Client: What is the target, and where is its site?

Consultant: It is a cysteine-rich CPCC protein from Bacteroidota, or possibly one domain of it. The site is mostly helical, with a short strand and some loop residues.

Client: Here is the target: MVILNRKEALTLLSLHYLIKLTDEERENVLLDMVEDLDESNAASAAYNEQVLAYYNEINIGVKNDFLSQEIFDLTGITVQVEGLEEELYKCPCCGFKTLKTKGEYEICRVCKWEDDGNREPDSYSSANRKTLSEALKIFSEKRNAHPDEKRYRAFLE

And the starting minibinder, of 66 residues: NLEKKKKKFIDFLGYKPLQEYLIKNLGMSKEEAKEIADEIEEIVEEAKSEEEMVFKFLEVFREILK

Predicted structure:
């Protein structure tokens, strides 16, 4: 068993993804991270920082145990990941800790609720075109379509 | 066993994909990229443990990913 701190584990995983990205996948990442992307130069080293920032961003608040499992799946090496996981706010719809902010229209990575600050179960949200109660029902009926829930801490964890 | 894990670790990295990444995304010459890929393969081949293999690999990239 290899013991990695959280930064080492994220570095190892990020290197795998950086090396294995196709040109198309890299461009798609950069379209999300760069406002006026020069697509003819998407492979350029000048954009490497933004690609790394993307992988740092998507791993904020991800459980250490999930990182361990990902490394094992890719390498066959049993790893224990140690270190402080970033604190996140609970999504008002699904209850997973996925939000860096409150009421800033951040989209929950598990259930896809846009957090407009609404906390009333039956109040209509124009951003989501439904109420929290309706969104929770949809989430509950489609649990097998939410693979990202294994990445994040549930409210009671 | 360690030899099986070395093979999987080489596949995790990818000798050709690593060289392409170093050339295209880090701006290295073909010769520089080959030297780094060969160094990483040597680290994996000579490693006496999983721990040695992982930490020596991470050491190669510590300066690159700063």
């Amino acid at each position: 068993m290899v013991i990695l701190n959280r930064k080492e584990a994220l570095t190892l995983l990020s290197l795998h993804y950086l090396i294995k990205l196709t040109d198309e996948e890299r461009e798609n990442v950069l379209l999300d991270m760069v406002e006026d992307l020069d697509e003819s130069n998407a492979a350029s080293a000048a954009y490497n920082e933004q690609v790394l920032a993307y992988y740092n961003e998507i791993n904020i608040g991800v459980k250490n145990d999930f990182l361990s499992q990902e490394i094992f799946d890719l390498t066959g090496i049993t790893v224990q990941v140690e270190g402080l996981e970033e604190e996140l706010y609970k999504c008002p719809c699904c209850g997973f800790k996925t939000l860096k902010t409150k009421g800033e229209y951040e989209i929950c990575r598990v259930c896809k609720w846009e957090d407009d600050g609404n906390r009333e179960p039956d109040s209509y949200s124009s951003a989501n075109r439904k109420t929290l109660s309706e969104a929770l029902k949809i989430f509950s009926e489609k649990r097998n379509a939410h693979p990202d829930e294994k990445r994040y801490r549930a409210f009671l964890e | 066993n360690l030899e099986k894990k070395k093979k999987k670790f080489i596949d995790f990295l990818g000798y050709k994909p690593l060289q392409e990444y170093l050339i295209k995304n880090l701006g290295m010459s073909k010769e520089e990229a080959k030297e780094i890929a060969d160094e990483i393969e040597e680290i994996v081949e000579e490693a006496k443990s999983e721990e040695e293999m992982v930490f020596k690999f991470l050491e190669v990239f510590r300066e690159i990913l700063k």

How are its mutations judged?

Consultant: Every structure and effect comes from computing and comparing modelled complexes, not from measurement.

Client: Do p.Phe12Met, p.Leu26Phe and p.Phe61Tyr together improve recognition of the target?

Consultant: No, predicted recognition worsens. Methionine keeps most of Phe12's contacts but loses target Leu12. Phe26 and Tyr61 add packing on target Ala45 and Thr11, respectively, while binder Asn25 loses target Arg26 and Asn48. No single mutation can be blamed, and the start remains the working design.

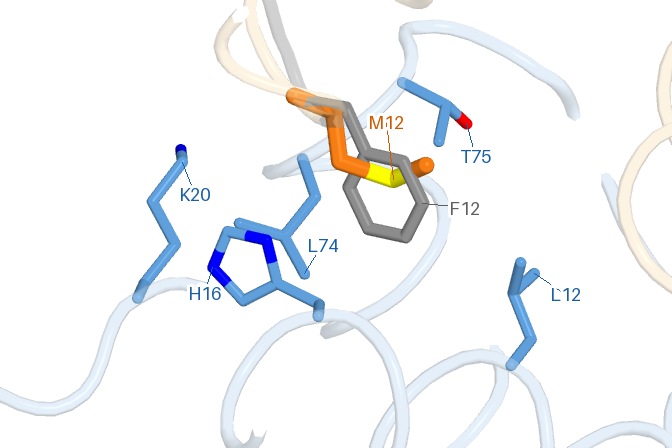
Position of p.Phe12Met (old side chain gray, new orange) with target Leu12, His16, Leu74 and Thr75 (blue). Here and below, any dashes link polar atoms that lie close in one sampled model; the text follows the consensus of the predictions, so the two can differ.

Client: Does the design with p.Lys5Phe, p.Glu50Ala and p.Leu58Gly show enhanced predicted affinity?

Consultant: No, predicted affinity is greatly diminished, and the binder cannot be placed reliably. Glu50 normally rests on target Ile77, and Leu58 on target Glu8, Thr11 and Leu12. Glycine may both remove packing and loosen the helix, though its effect is not isolated.

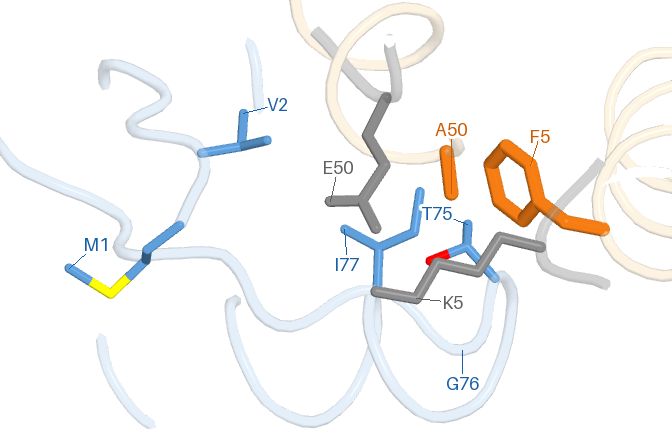
Positions of p.Lys5Phe and p.Glu50Ala, with target Val2, Thr75, Gly76 and Ile77.

Client: Briefly, how do p.Lys5Gln, p.Lys8Ser and p.Asn25Tyr change binding?

Consultant: They erode predicted binding. Ser8 lacks lysine's hydrogen bond to the target's Asp73 backbone. Tyr25 trades hydrogen bonds with target Ala43, Ala45 and Asn48 for a bond to Asp23. Gln5 reaches target Ile77, apparently without making up the difference.

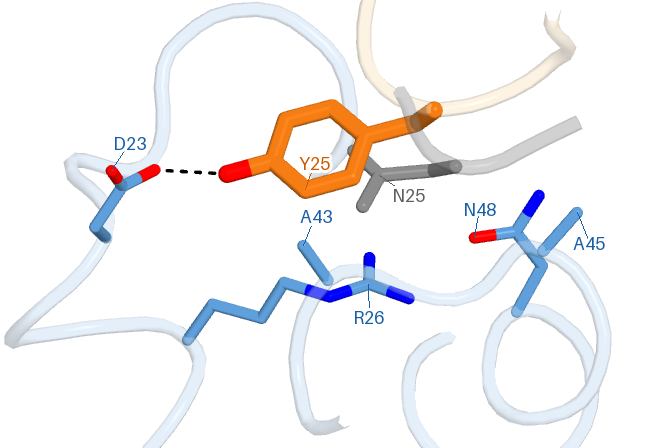
Close-up of p.Asn25Tyr with target Asp23, Arg26, Ala43, Ala45 and Asn48.

Client: Does binding survive p.Leu26Val intact?

Consultant: Yes, and it is predicted to improve, so Val26 enters the working design. Either side chain only grazes target Ala45 and Asn48, so direct contacts do not explain the gain. The smaller residue may let the binder settle differently: Phe12 and Tyr21 gain hydrogen bonds to target Lys20 and Asn48, and Phe61 reaches target Ile19, although Phe9 and Leu58 lose some packing.

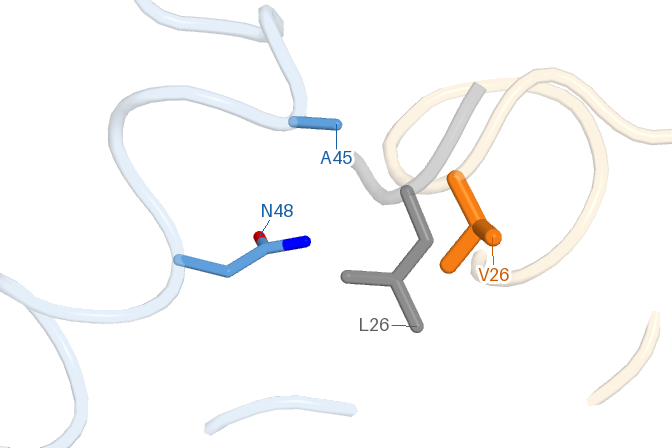
Close-up of p.Leu26Val with target Ala45 and Asn48.

Client: Is weaker binding expected with p.Phe12Tyr, p.Pro17Asp and p.Tyr21Gly?

Consultant: Yes, much weaker binding is predicted. Gly21 gives up the ring that covers target Leu18 and Ile19, Tyr12 loses target Leu12, and Asp17 finds no lasting partner. Lost hydrophobic packing is a plausible cause.

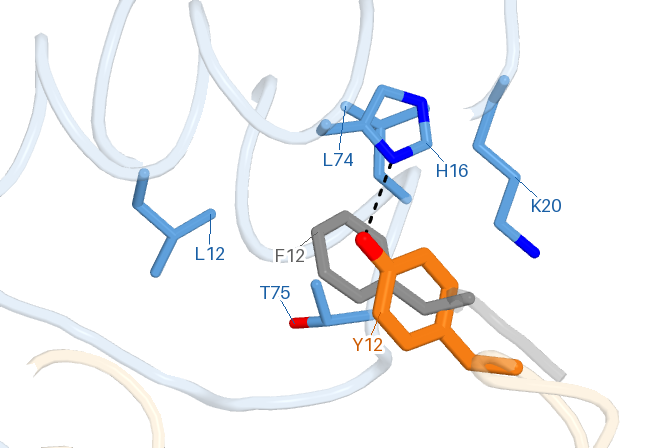
Close-up of p.Phe12Tyr with target Leu12, His16, Leu74 and Thr75.

Client: How does p.Lys5Arg affect the thermodynamic favourability of binding?

Consultant: As modelled, it is essentially unaffected. Where lysine only brushes target Gly76, arginine hydrogen-bonds to its backbone, perhaps too exposed to water to gain much. Lys5 stays.

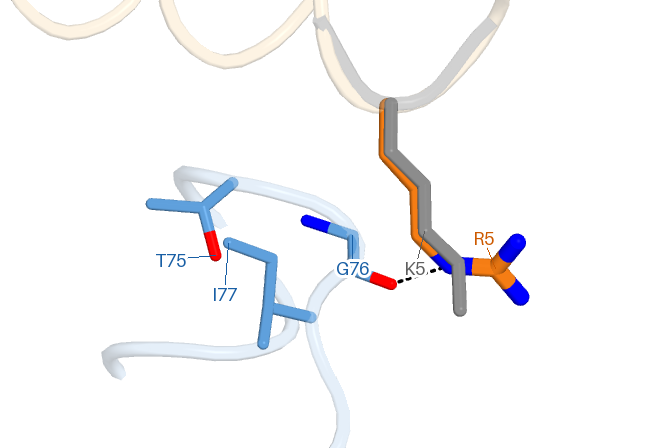
Close-up of p.Lys5Arg with target Thr75, Gly76 and Ile77.

Client: Do p.Lys8Ile, p.Phe9Glu and p.Asp11Asn confer improved recognition?

Consultant: No, predicted recognition worsens sharply, leaving no trustworthy arrangement. Isoleucine cannot reproduce Lys8's hydrogen bond to target Asp73, and glutamate puts a charge where Phe9 lies against target Thr75 and Ile77. Either could contribute.

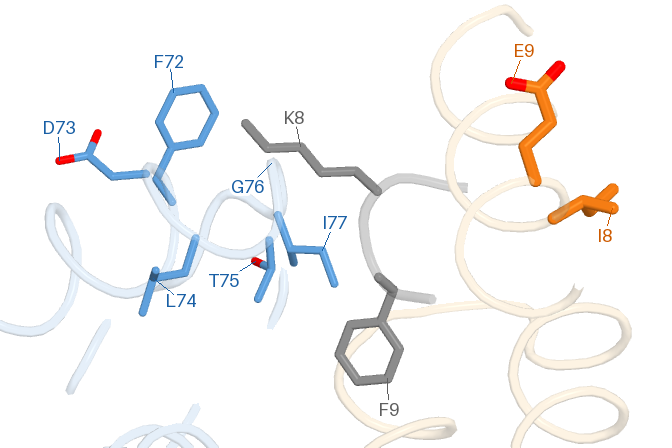
Overlay of p.Lys8Ile and p.Phe9Glu on the earlier pose, with target Asp73, Thr75 and Ile77.

Client: Does the p.Phe12Ile design have enhanced predicted affinity over the working design?

Consultant: No, expected affinity is far lower, and the binder's placement becomes uncertain. Phe12 fits among target Leu12, His16, Leu74 and Thr75. Isoleucine is also hydrophobic, so the flat ring's shape and reach probably matter.

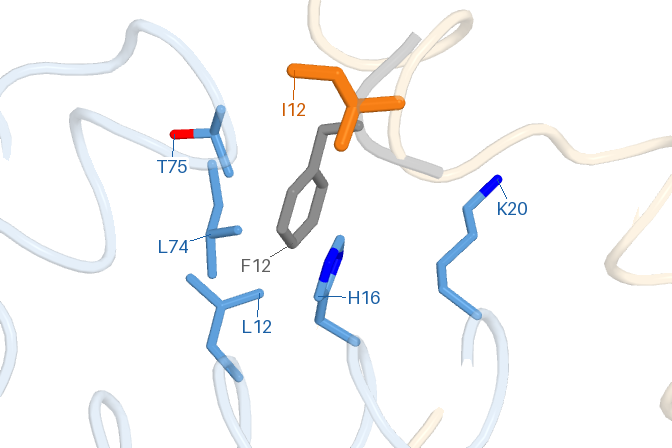
Close-up of p.Phe12Ile with target Leu12, His16, Leu74 and Thr75.

Client: What do p.Phe12Tyr, p.Lys24Gln and p.Asn25Glu do to binding?

Consultant: They severely erode predicted binding, and no dependable complex emerges. Glutamine cannot keep Lys24's salt bridge with target Asp23, Glu25 might repel that same aspartate, and Tyr12 brings a hydroxyl to a largely nonpolar patch. Their effects cannot be separated.

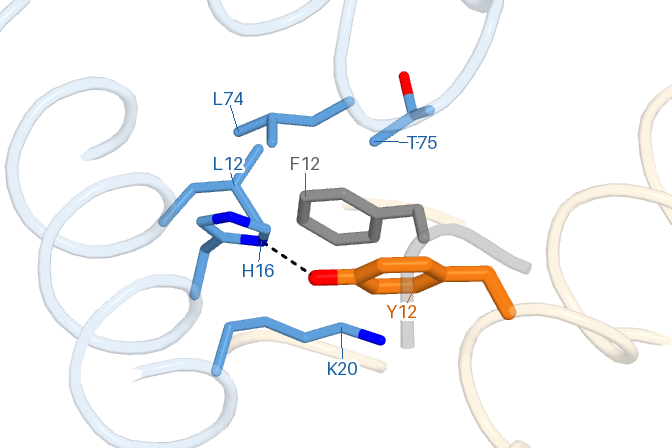
Close-up of p.Phe12Tyr with target Leu12, His16, Lys20, Leu74 and Thr75.

Client: Does binding survive p.Phe9Leu, p.Val26Tyr and p.Phe55Lys intact?

Consultant: No, it is predicted to weaken greatly. Leu9 loses target Ile77, and Lys55 swaps packing on target Leu4 for polar bonds to Ile3 and Glu8. Tyr26 hydrogen-bonds to target Asn48, but binder Asn25 stops doing so. The new polar links seem poor substitutes for nonpolar packing.

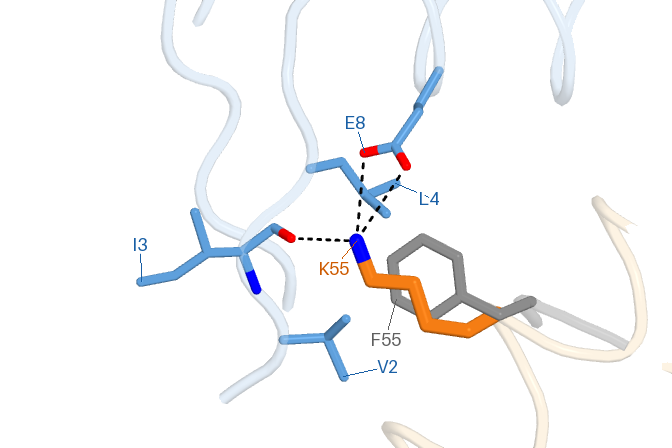
Close-up of p.Phe55Lys with target Val2, Ile3, Leu4 and Glu8.

Client: Is the p.Leu58Arg design expected to bind less well?

Consultant: Yes, far weaker binding is predicted. Arginine forms a salt bridge with target Glu8 but abandons target Leu12, and binder Phe12 and Asn25 lose hydrogen bonds. This position appears to need a nonpolar side chain.

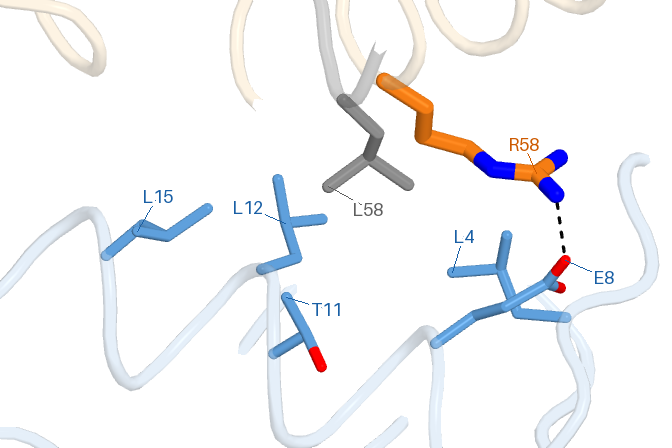
Close-up of p.Leu58Arg with target Glu8, Thr11 and Leu12.

Client: How is the favourability of binding affected by p.Phe9Asp, p.Asp11Asn and p.Leu13Tyr?

Consultant: It drops steeply in the prediction, with no credible docking. Aspartate replaces the ring lying on target Thr75 and Ile77, while tyrosine adds bulk where Leu13 just skims target Ile19 and Lys20. Asp11 bonds to target Lys20 through its backbone, which asparagine could in principle preserve.

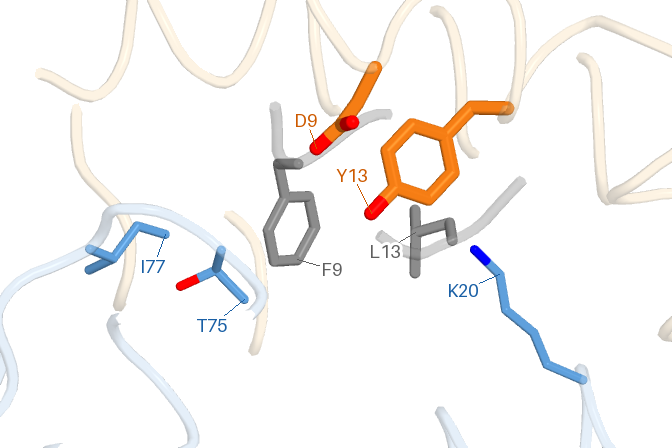
Overlay of p.Leu13Tyr and p.Phe9Asp on the earlier pose, with target Lys20, Thr75 and Ile77.

Client: Does p.Lys8Glu confer improved recognition?

Consultant: No, modelled recognition worsens. The hydrogen bond to the target's Asp73 backbone disappears, along with most packing on Thr75 and Gly76. Unlike lysine, glutamate cannot donate to a backbone carbonyl, which probably contributes.

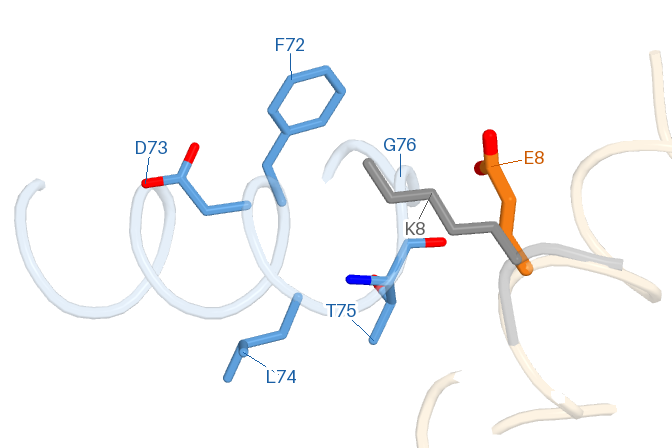
Close-up of p.Lys8Glu with target Asp73, Thr75 and Gly76.

Client: Does the p.Phe9Asp design show enhanced predicted affinity?

Consultant: No, computed affinity is much diminished, and the binding geometry is unresolved. Changing Phe9 alone is enough, probably because a short, charged side chain cannot cover target Thr75 and Ile77.

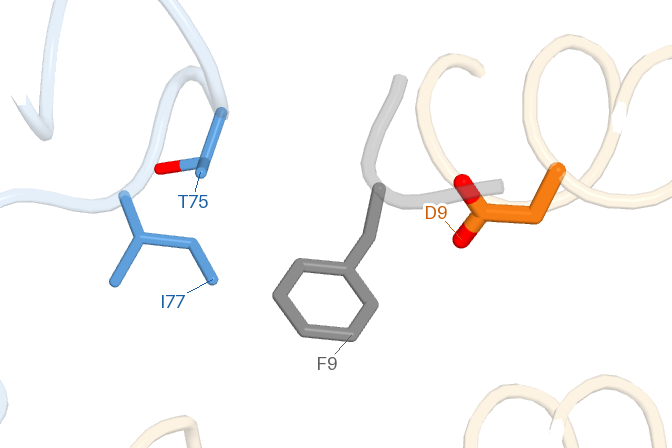
Overlay of p.Phe9Asp on the earlier pose, with target Thr75 and Ile77.

Client: How do p.Pro17Asp, p.Tyr21Phe and p.Glu50Pro change binding?

Consultant: They boost predicted binding, and all join the working design. Asp17 forms a salt bridge with target Lys20, which proline hardly reaches. Phe21 keeps a ring on target Leu18 and Ile19, and packs against Asn48 instead of hydrogen-bonding to it. Pro50 retains target Ile77. None earns sole credit, but Asp17 makes no bridge in the Gly21 design, so it may depend on that ring.

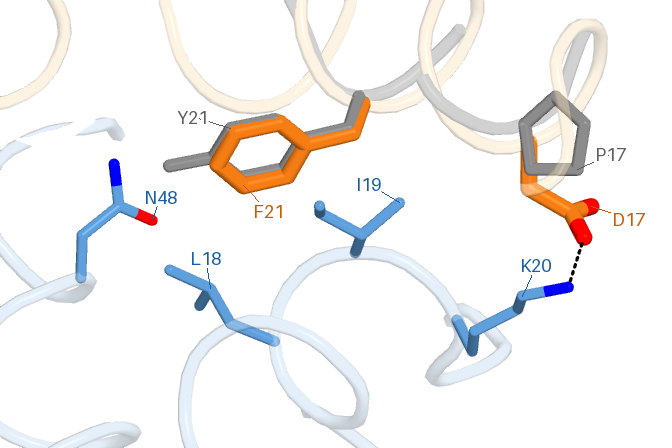
Close-up of p.Tyr21Phe and p.Pro17Asp with target Leu18, Ile19, Lys20 and Asn48.

Client: Does binding survive p.Met28Lys, p.Ser29Thr and p.Lys66Gln intact?

Consultant: Yes, predicted binding is about the same. These loop positions have no persistent contact with the target before or after, and the mutations are not kept.

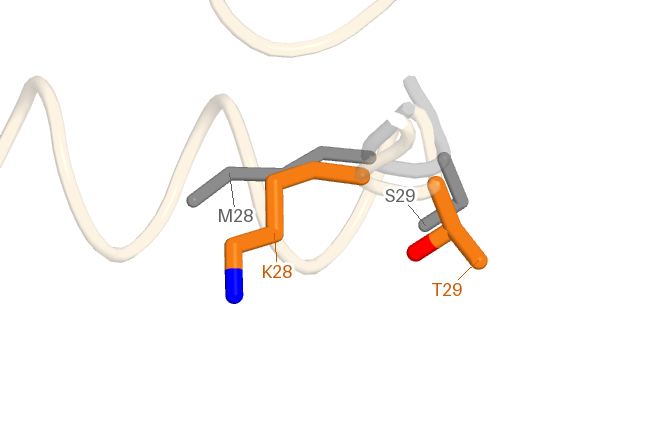
Close-up of p.Met28Lys and p.Ser29Thr, with no target residue near enough to draw.

Client: Is weaker binding expected with p.Glu51Thr?

Consultant: No, comparable binding is predicted. Threonine largely loses glutamate's contact with target Val2, and binder Pro50 leaves target Ile77, while binder Leu65 gains target Leu18. These shifts may be minor or may cancel. Glu51 stays.

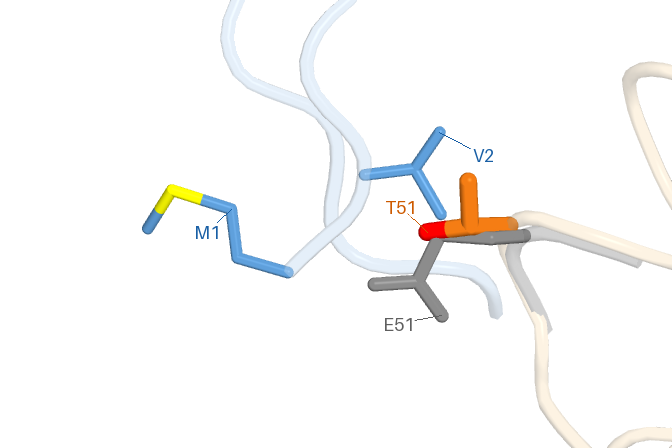
Close-up of p.Glu51Thr with target Met1 and Val2.

Client: How do p.Lys8His, p.Phe21Leu and p.Glu51Gln affect the favourability of binding?

Consultant: It is predicted to fall a long way. His8 lacks the hydrogen bond to target Asp73, Leu21 loses target Leu18 and Asn48, and binder Asp11 and Asp17 both release target Lys20. Gln51 still meets target Val2, making the other mutations likelier causes.

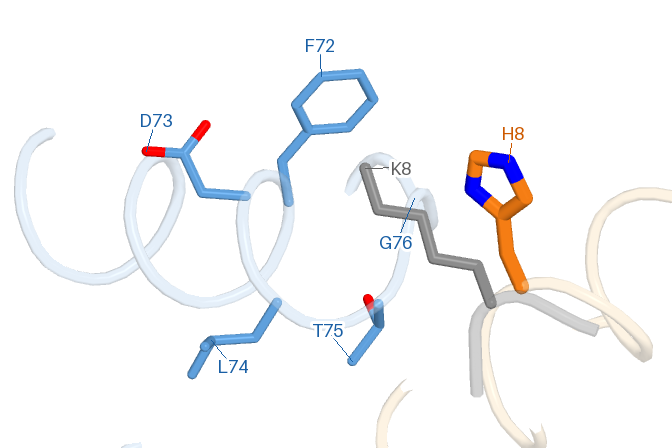
Close-up of p.Lys8His with target Asp73, Leu74, Thr75 and Gly76.

Client: Which design comes out best overall?

Consultant: The one carrying p.Pro17Asp, p.Tyr21Phe, p.Leu26Val and p.Glu50Pro. It has a confidently modelled interface and is predicted to bind far better than the start.

Its sequence is: NLEKKKKKFIDFLGYKDLQEFLIKNVGMSKEEAKEIADEIEEIVEEAKSPEEMVFKFLEVFREILK

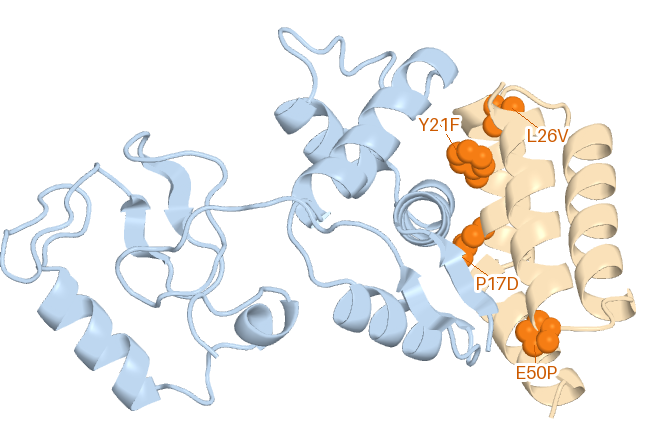
The final complex, with the target pale blue, the binder pale orange and side chains that differ from the start as orange spheres.

Client: So what does this target want from a binder?

Consultant: The predictions favour a hydrophobic centre: Phe9 on target Thr75 and Ile77, Phe12 among target Leu12, His16 and Leu74, an aromatic ring at 21 over target Leu18 and Ile19, and Leu58 on target Leu12. Binder Leu18, Phe55, Phe57 and Phe61 extend that surface, though none is tested alone.

Around it they favour matched polar partners: Lys8 for the target's Asp73 backbone and, on evidence from combined mutations, Asp17 for target Lys20, Lys24 for target Asp23, and Asn25 for target Ala43 and Asn48. Valine is preferred to leucine at 26. They disfavour charges at 9 or 58, glutamate at 8, replacing Phe12, removing the ring at 21, and trading hydrophobic packing for a salt bridge.